# Case Study: A Helical Minibinder Against a DUF4440 Domain

The target is a DUF4440 domain-containing protein from Xanthomonadales, and the binder is a minibinder of 67 residues.

Target sequence: MTTRAEILELERAFWQAMVDQQPTKAAALLPEKASMVSMYGVHHFSPAEYVAMAEQGTARVTGFSFSDEEVFFPIDDVAILTYKVRQNFEVDGKPQEMICFDSTTWAKRDGKWLAAAHTETPAQQGKPA

Starting binder sequence: RTLFEIAHERVMKLKKAGVKLSYDDMYQITKDVVEEETVEEGLSEEEIEETVERLMPLIIKGYFALY

Structure prediction before any mutation:
């Protein structure tokens, strides 16, 4: 039986691969069609497309910290993880920080857990316009 | 449209046109938007810069498509 801890370790491995600037390691956790839904839109990508997108930028994720983690298994081969993340990144040496509410749907296929869908919503971004 | 939406659109239009944007470029684009869209509010320079700084993580994350 896959546990909450195992799903969290997979999620951390994805974020750590971003921190380590190893997009191919992150992409190894993706199925052939993965999705990201956020304030920036709805995106679908393959592992190769993920790597291409990641290699284009000069910004880097420099750290992350999860809180309020919950994992549930609506069926045995599907895990839904929800959490709050404090993420740090930099561009041109300028540190940036965001707090977001995230979810990841992990699906098991052929004995391997893959991150099929991810959502991210900024928690609070300052004064209303 | 929000200040974020206007600034994000400008940054992404330039990215799609092949323009590479630095932090300072994105900062100035965002600042231009805040100044243009808040003329009637009469914000101080400090208030404008505070607003830009709150927007910058969002603008940067969108430009680099960080996940």
């Amino acid at each position: 039986m896959t546990t909450r801890a195992e799903i969290l370790e997979l999620e951390r491995a994805f974020w750590q691969a971003m921190v380590d600037q190893q997009p191919t390691k992150a992409a190894a956790l993706l199925p052939e069609k993965a999705s990201m839904v956020s304030m920036y839109g709805v995106h679908h990508f393959s592992p190769a497309e993920y790597v291409a997108m990641a290699e284009q930028g000069t910004a880097r994720v420099t750290g992350f910290s999860f809180s309020d983690e919950e994992v549930f298994f609506p069926i045995d081969d599907v895990a839904i993880l929800t959490y709050k993340v404090r993420q740090n990144f930099e561009v041109d040496g300028k540190p940036q920080e965001m707090i977001c509410f995230d979810s990841t749907t992990w699906a098991k296929r052929d004995g391997k857990w893959l991150a099929a869908a991810h959502t991210e919503t900024p928690a609070q971004q300052g004064k209303p316009a | 449209r929000t200040l974020f939406e206007i600034a994000h659109e400008r940054v992404m239009k330039l990215k799609k046109a092949g323009v590479k944007l630095s932090y300072d470029d994105m900062y100035q684009i965002t600042k231009d938007v805040v100044e243009e869209e808040t003329v009637e509010e009469g914000l101080s320079e400090e208030e404008i810069e505070e607003t830009v700084e709150r927007l910058m993580p969002l603008i940067i994350k969108g430009y680099f498509a960080l996940y």

Every structure and every outcome below is computed by a structure prediction model; none has been tested at the bench.

## Y23V

Tyr23 of the binder sits on the second helix. Its side chain lies against Val91, Asp92 and Lys94 of the target, and its backbone hydrogen-bonds to Asp92. The replacement is Y23V, which trades a large aromatic side chain for a small aliphatic one.

The prediction classes Y23V as strongly affinity-reducing, and the starting design remains the working design. The model finds no placement it trusts for the variant, so there are no new contacts to read. A likely reason is that valine, lacking the ring, covers too little of this patch.

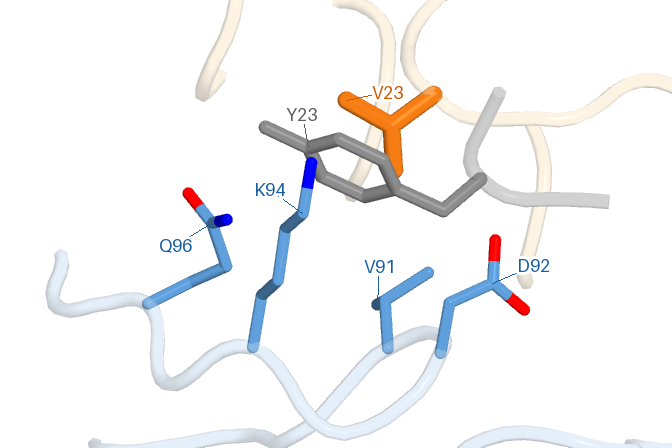
Y23V in close-up, with the old side chain in gray, the new one in orange and target residues Val91, Asp92, Lys94 and Gln96 in blue. These views use one predicted model apiece and draw its polar contacts as dashes; a bond that most other predictions lack is treated as absent in the text.

## R54S, M56L, P57R and I60F

Four replacements on the third helix arrive together. In the working design, Arg54 lies against the target's Gly126 and Lys127, with its positive charge close to that of Lys127. Met56 has only a faint contact with Gln96, Pro57 rests on Met98, and Ile60 covers Phe89, Val91 and Gln96.

Scored against the target, the variant shows no predicted change in affinity, and it is not carried forward. Ser54 keeps a trace of contact with Gly126, and Leu56 has none that lasts. Arg57 reaches Gln96 as well as Met98, while Phe60 covers the same three residues as isoleucine did. The binder's Lys61 also gains contact with Phe89. Small gains and losses may cancel here, but the group cannot be separated into individual effects.

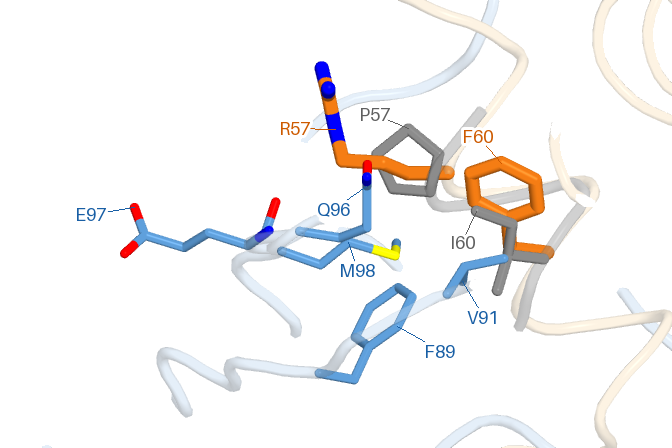
P57R and I60F in close-up, with target residues Phe89, Val91, Gln96, Glu97 and Met98.

## R54K

Now position 54 is changed alone. Arg54 touches Gly126 and Lys127 at the edge of the interface, and R54K keeps its positive charge on a different side chain.

With R54K in place, the binder plausibly binds the target about the same, by the model's estimate; the working design stands. Lys54 holds no steady contact with the target, while the binder's Asp24 forms a salt bridge with Lys94. The old contact probably contributes little, since arginine's charge already sits near another positive charge.

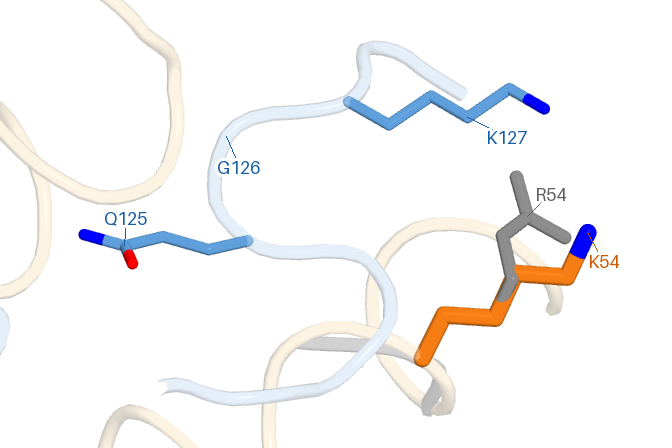
R54K in close-up, with target residues Gln125, Gly126 and Lys127.

## Y23N

Position 23 returns with a polar side chain. Y23N removes the aromatic ring that lies against Val91, Asp92 and Lys94, and puts a small amide in its place.

Predicted binding after Y23N is much weaker, and the replacement is dropped. Again the model settles on no trustworthy placement, so the contacts cannot show what happens. Asparagine and valine differ in polarity but both lack tyrosine's ring, which makes that loss the simplest shared explanation.

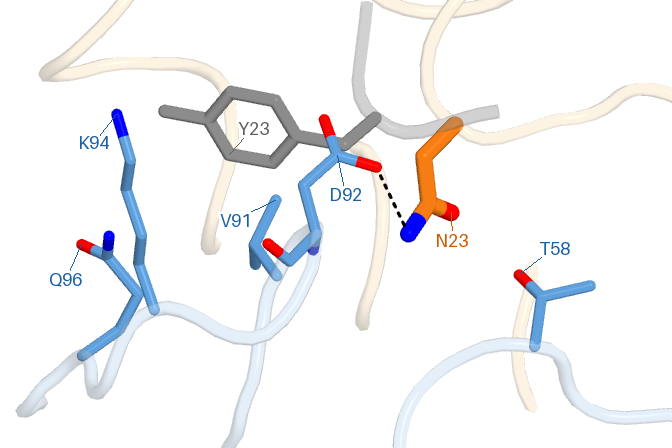
Y23N in close-up, with target residues Thr58, Val91, Asp92, Lys94 and Gln96.

## K61W

Lys61, on the third helix, does several jobs at once. It lies along the target's Tyr40 and Met98, hydrogen-bonds with Gln87 and forms a salt bridge with Glu120. K61W substitutes a large, uncharged aromatic side chain.

Seemingly, the variant's affinity for the target is far lower than that of the working design, which the prediction therefore leaves in place. No reliable pose emerges. Tryptophan offers plenty of surface but no positive charge to answer Glu120, and that is the probable difficulty.

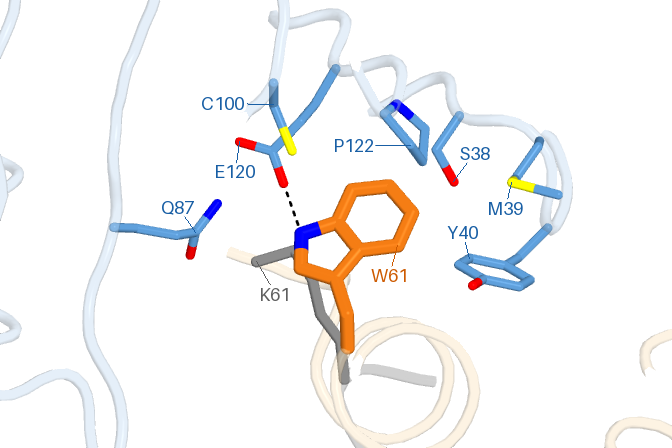
K61W in close-up, with target residues Ser38, Met39, Tyr40, Gln87, Cys100, Glu120 and Pro122.

## P57A

Pro57 rests on the target's Met98 from the third helix. P57A trims it to a smaller nonpolar side chain.

Against the working design, P57A is predicted to leave the binder essentially unchanged, so it is not adopted. Ala57 still touches Met98. The contact is modest and nonpolar, and a methyl group seems enough to maintain it.

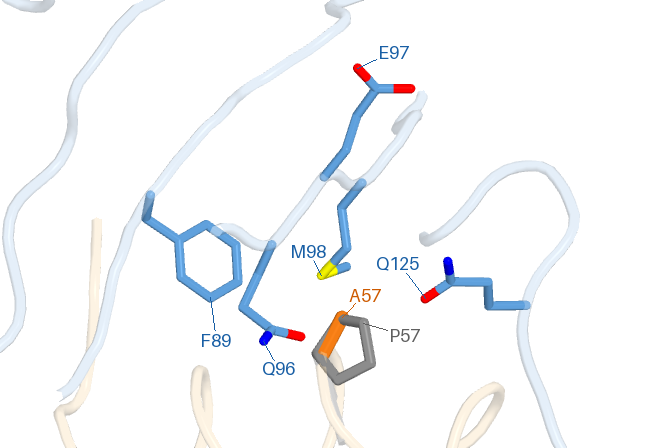
P57A in close-up, with target residues Phe89, Gln96, Glu97, Met98 and Gln125.

## P57I

The same proline, with its single contact to Met98, is next replaced by a bulkier aliphatic residue, P57I.

The prediction classes P57I as affinity-reducing, and the working design does not change. Yet Ile57 touches more of the target than proline did: Phe89, Gln96, Glu97 and Met98. Tyr67 of the binder also gains His43, while Ile60 loses Gln96 and Phe64 loses Gly57. These contacts do not clearly explain the result. Bulk alone is a poor answer, because the larger Arg57 appears earlier in a group predicted to be neutral.

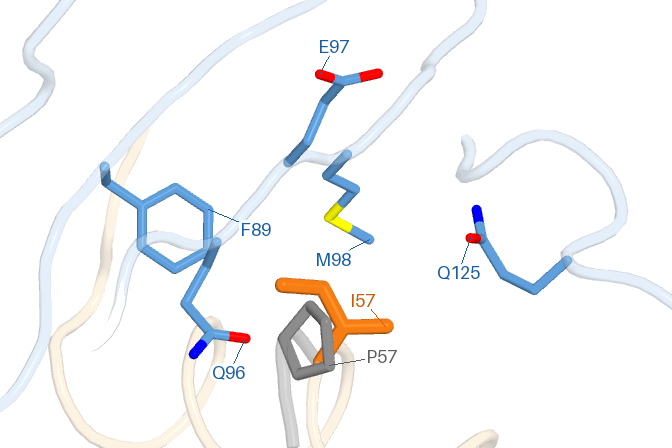
P57I in close-up, with target residues Phe89, Gln96, Glu97, Met98 and Gln125.

## K61R

Lys61 is tested again, this time with its charge retained. K61R must still serve Tyr40, Met98, Gln87 and Glu120.

Scored against the target, K61R gives no predicted change in affinity, and lysine stays. Arg61 preserves the hydrogen bond with Gln87 and the salt bridge with Glu120, and adds contact with Phe89. The pose shifts, however. The binder's Met26 gains Val91 and its Phe64 gains Arg60 and Val61, while Leu58 loses Met39 and Phe64 loses Gly57 and Val91. The shared positive charge probably explains why arginine is tolerated where tryptophan is not.

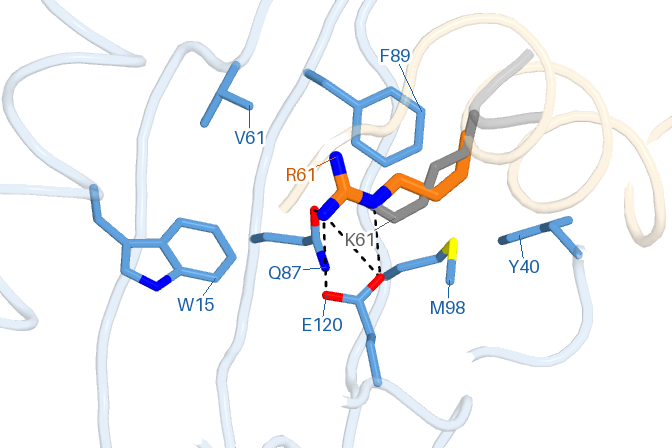
K61R in close-up, with target residues Trp15, Tyr40, Val61, Gln87, Phe89, Met98 and Glu120.

## R54K, L58M, I60A and F64M

This round combines R54K with three replacements in the nonpolar part of the third helix. Leu58 lies against the target's Met39, Met98 and Pro122, and its backbone hydrogen-bonds to Tyr40. Ile60 covers Phe89, Val91 and Gln96. Phe64 reaches Gly57, Thr58, Ala59 and Val91.

With all four in place, the binder plausibly binds the target worse, according to the model, and none is kept. Met58 retains the backbone bond, Met39 and Pro122, but exchanges Met98 for Gln125. Ala60 keeps only Val91, Met64 touches Ala59 and Phe89, and Lys54 rests on Pro128. Elsewhere, Lys61 gains Phe89 and Tyr67 gains His43. Reduced nonpolar cover at positions 60 and 64 may be to blame, though the round isolates neither.

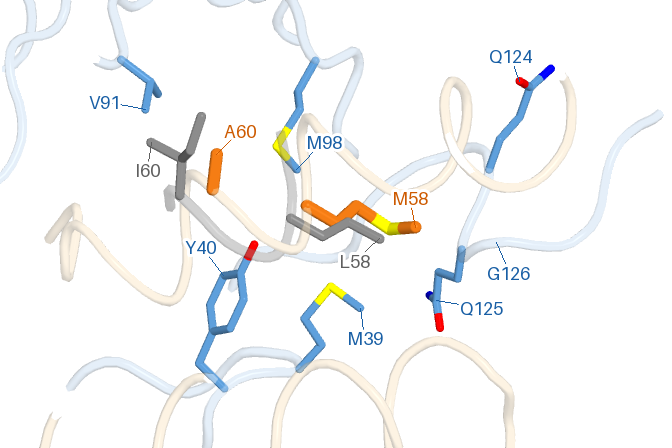
L58M and I60A in close-up, with target residues Met39, Tyr40, Val91, Met98, Gln124, Gln125 and Gly126.

## Y23F, L58F, K61R and L66E

Three of these replacements fall at positions already described: Tyr23, Leu58 and Lys61. The fourth, L66E, lies in the loop after the third helix, where Leu66 covers the target's Ala59 and Phe89.

Predicted binding after the four replacements is much weaker, and the working design is retained. Phe23 keeps its backbone bond to Asp92 and its contact with Val91 and Lys94. Phe58 keeps its own backbone bond, Met98 and Pro122, but loses Met39. Arg61 retains its polar partners. Glu66 leaves Ala59 and Phe89 for Ala54, while Pro57 loses Met98 and Phe64 loses Gly57. An acidic side chain replacing a nonpolar one at position 66 is a reasonable suspect, but the combination proves nothing about it alone.

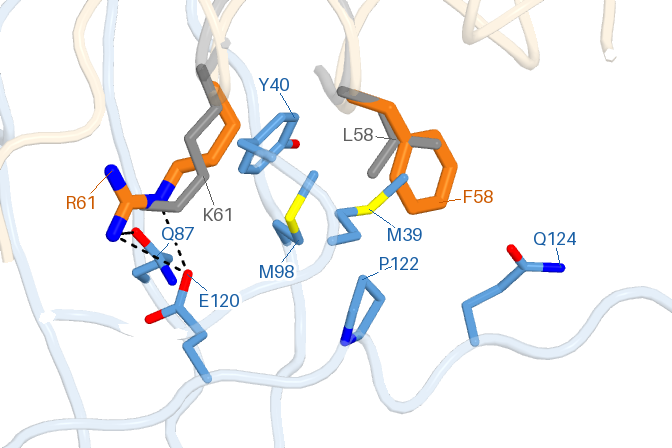
K61R and L58F in close-up, with target residues Met39, Tyr40, Gln87, Met98, Glu120, Pro122 and Gln124.

## L66M

Leu66 is now changed by itself. L66M replaces one nonpolar side chain with another, longer and more flexible, opposite the target's Ala59 and Phe89.

Seemingly, the L66M variant's affinity for the target is higher than that of the working design. On this prediction it becomes the new working design, and Met66 is carried forward. The contacts are the same two as before, so they do not explain the gain; methionine's flexibility may let it fit them better.

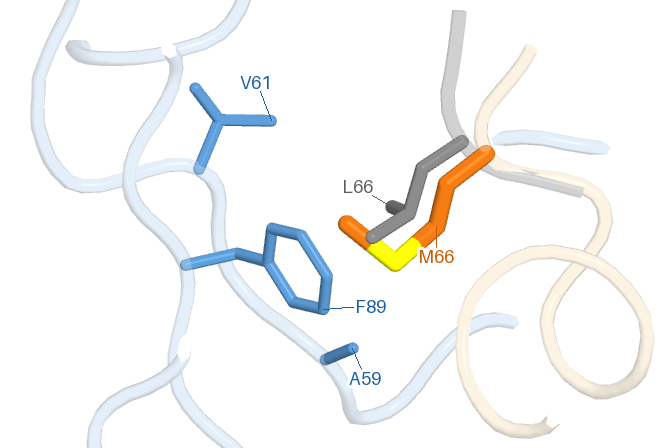
L66M in close-up, with target residues Ala59, Val61 and Phe89.

## S22E

Ser22 lies in the loop just before the second helix, with a slight contact to the target's Asp92. S22E introduces a negative charge there.

Against the working design, S22E is predicted to leave a poorer binder, and serine remains. Glu22 places its charge near that of Asp92, and repulsion between the two is the likely cause.

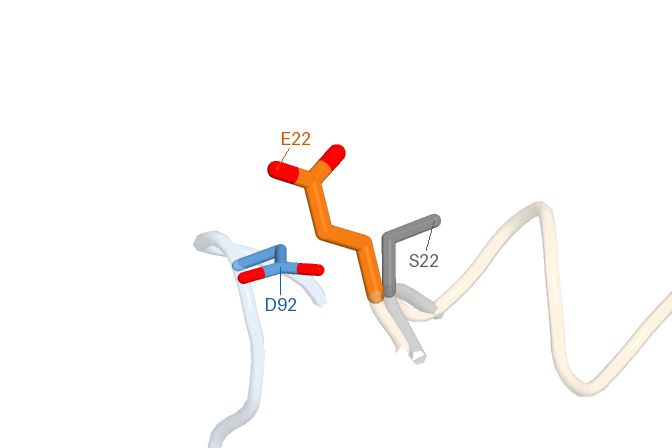
S22E in close-up, with target residue Asp92.

## K61S

K61S shortens the side chain that meets Tyr40, Met98, Gln87 and Glu120, leaving a small hydroxyl group in place of a long, charged chain.

The prediction classes K61S as strongly affinity-reducing, and Lys61 is kept. The model offers no pose worth interpreting. Serine is polar but uncharged, so, like tryptophan, it cannot replace the salt bridge with Glu120.

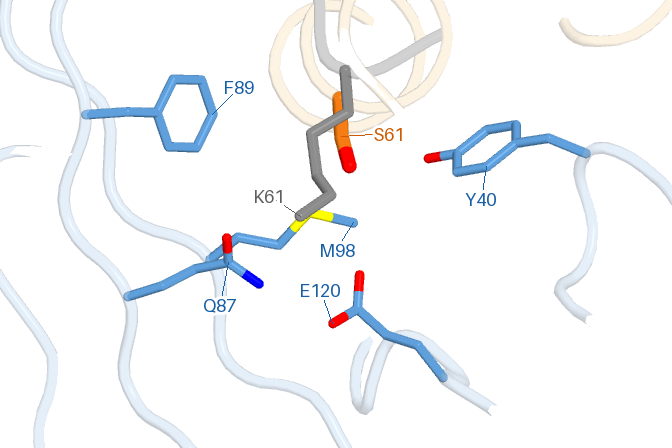
K61S in close-up, with target residues Tyr40, Gln87, Phe89, Met98 and Glu120.

## Y23N with Met66 present

Y23N is repeated, now in the design that carries Met66. Tyr23 still lies against Val91, Asp92 and Lys94, with its backbone bonded to Asp92.

Scored against the target, the variant shows a large predicted loss in affinity, and tyrosine stays. Once more there is no dependable placement. Met66 evidently does not make up for the missing aromatic ring, which remains the probable cause.

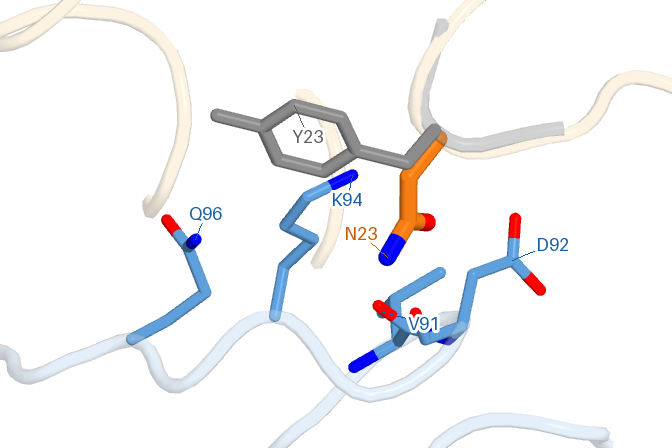
Y23N laid onto the earlier design's pose, with target residues Val91, Asp92, Lys94 and Gln96.

## R54K, M56L, I60V and F64H

Four third-helix replacements are made together. Arg54 now offers little beyond a charge near Lys127, and Met56 only grazes Gln96. Ile60 and Phe64 supply broad nonpolar contact, the first with Phe89, Val91 and Gln96, the second with Gly57, Thr58, Ala59 and Val91.

With these changes the binder plausibly binds the target much worse, the model suggests, and all four are set aside. Lys54 and Leu56 make no steady contact. Val60 retains only Val91. His64 gains a hydrogen bond with Thr58 and keeps Ala59 and Val91, but loses Gly57. Leu3 also loses Ala129, and Pro57 loses Met98. Thinner nonpolar cover may outweigh the new polar bond, although the separate effects remain unknown.

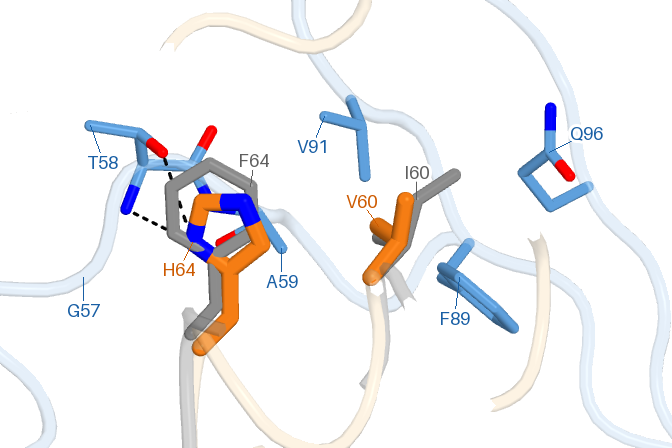
F64H and I60V in close-up, with target residues Gly57, Thr58, Ala59, Phe89, Val91 and Gln96.

## F4D, L58Q, F64I and M66Y

This round spans both ends of the interface. Phe4, on the first helix, lies against the target's Met39 and Tyr40; Leu58, Phe64 and Met66 keep the roles already described.

Predicted binding after these replacements is weaker, and the working design holds. Asp4 has only slight contact with Met39 and Tyr40. Gln58 keeps Met39 and the backbone bond but loses Met98 and Pro122. Ile64 meets Ala59 and Phe89, and Tyr66 turns to His43, Phe45, Tyr50 and Met53. The pose shifts: Lys15 gains Met53, Lys20 gains Thr58 and the backbone of Leu21 bonds to Thr58, while Leu3 loses Ala129, Lys61 loses Tyr40 and Tyr67 loses Met36. Polar groups replacing nonpolar ones at positions 4 and 58 probably hurt, but their shares cannot be assigned.

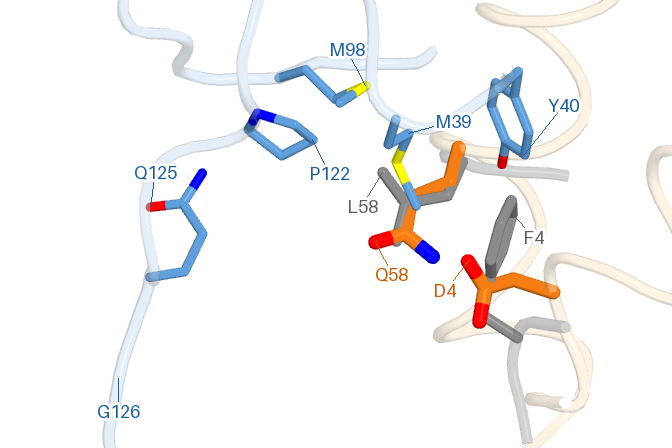
L58Q and F4D in close-up, with target residues Met39, Tyr40, Met98, Pro122, Gln125 and Gly126.

## D24Y, L55T, L58F and Y67T

The last four replacements also come as a group. Asp24, on the second helix, only brushes Lys94. Leu55 touches Gly126, Leu58 covers Met39, Met98 and Pro122, and Tyr67, at the chain's end, touches Met36.

Seemingly, this variant's affinity for the target is higher than that of the working design, so the model favors carrying all four forward beside Met66. Tyr24 now lies against Lys94, and Phe58 keeps every contact that leucine made, including the backbone bond to Tyr40. Thr55 has no steady contact, and Thr67 only skims His43 and Met53. Ala65 gains Tyr40; Met66 gives up Ala59 and Phe89 for His43; Pro57 loses Met98. Added aromatic surface at positions 24 and 58 may help, but no single replacement can claim the gain.

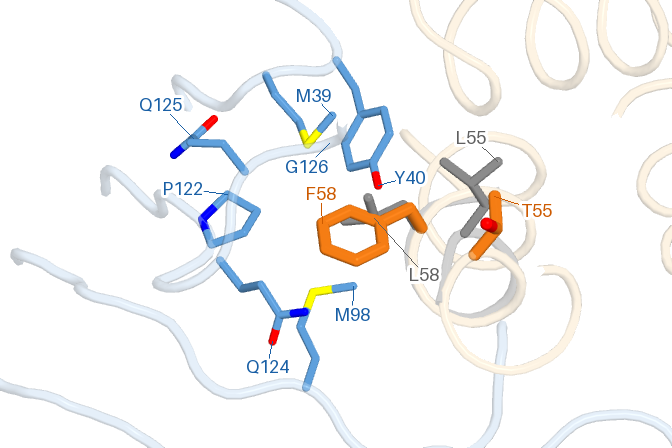
L58F and L55T in close-up, with target residues Met39, Tyr40, Met98, Pro122, Gln124, Gln125 and Gly126.

## The Resulting Design

This last variant is the best of the series, and it is predicted to bind far better than the starting design. It carries D24Y, L55T, L58F, L66M and Y67T.

Final binder sequence: RTLFEIAHERVMKLKKAGVKLSYYDMYQITKDVVEEETVEEGLSEEEIEETVERTMPFIIKGYFAMT

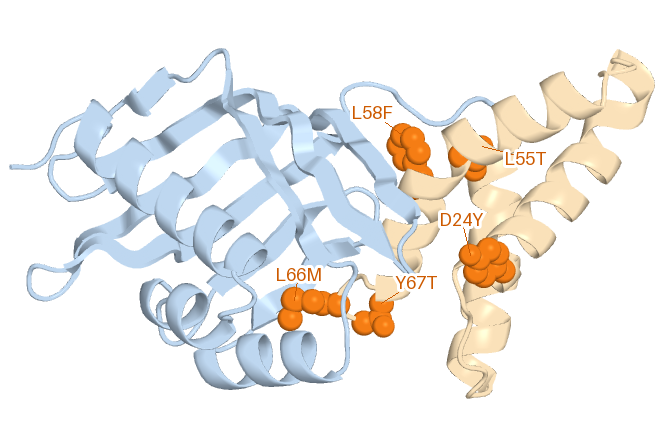
The whole final complex, with the target in pale blue, the binder in pale orange and the side chains that differ from the start as orange spheres.

## What This Target Wants from a Binder

The predictions favor two firm anchors. Position 23 wants tyrosine against Val91, Asp92 and Lys94: valine and asparagine both fail there, while phenylalanine appears only within a losing group and remains unresolved. Position 61 wants a long, positively charged side chain facing Glu120 and Gln87. Lysine and arginine serve about equally well when exchanged alone, whereas tryptophan and serine fail badly.

Around these anchors, the target appears to reward nonpolar cover. Phe4 and position 58 meet Met39 and its neighbors, and phenylalanine at 58 belongs to both a losing and a winning group, so its value depends on company or is still hidden. Ile60 and Phe64 are best left large and nonpolar, a cautious lesson because their smaller or more polar substitutes were tried only in groups. At position 66, methionine is the clearest single gain, and glutamate and tyrosine appear only in losing combinations.

Charge deserves care at the edges. A negative side chain at position 22 is disfavored beside Asp92, while tyrosine at 24 is promising but unproven alone. Position 54 tolerates change, and position 57 accepts alanine but not isoleucine. More contact is therefore not automatically better: the predictions favor keeping the anchors, matching charge to charge and testing grouped replacements one at a time.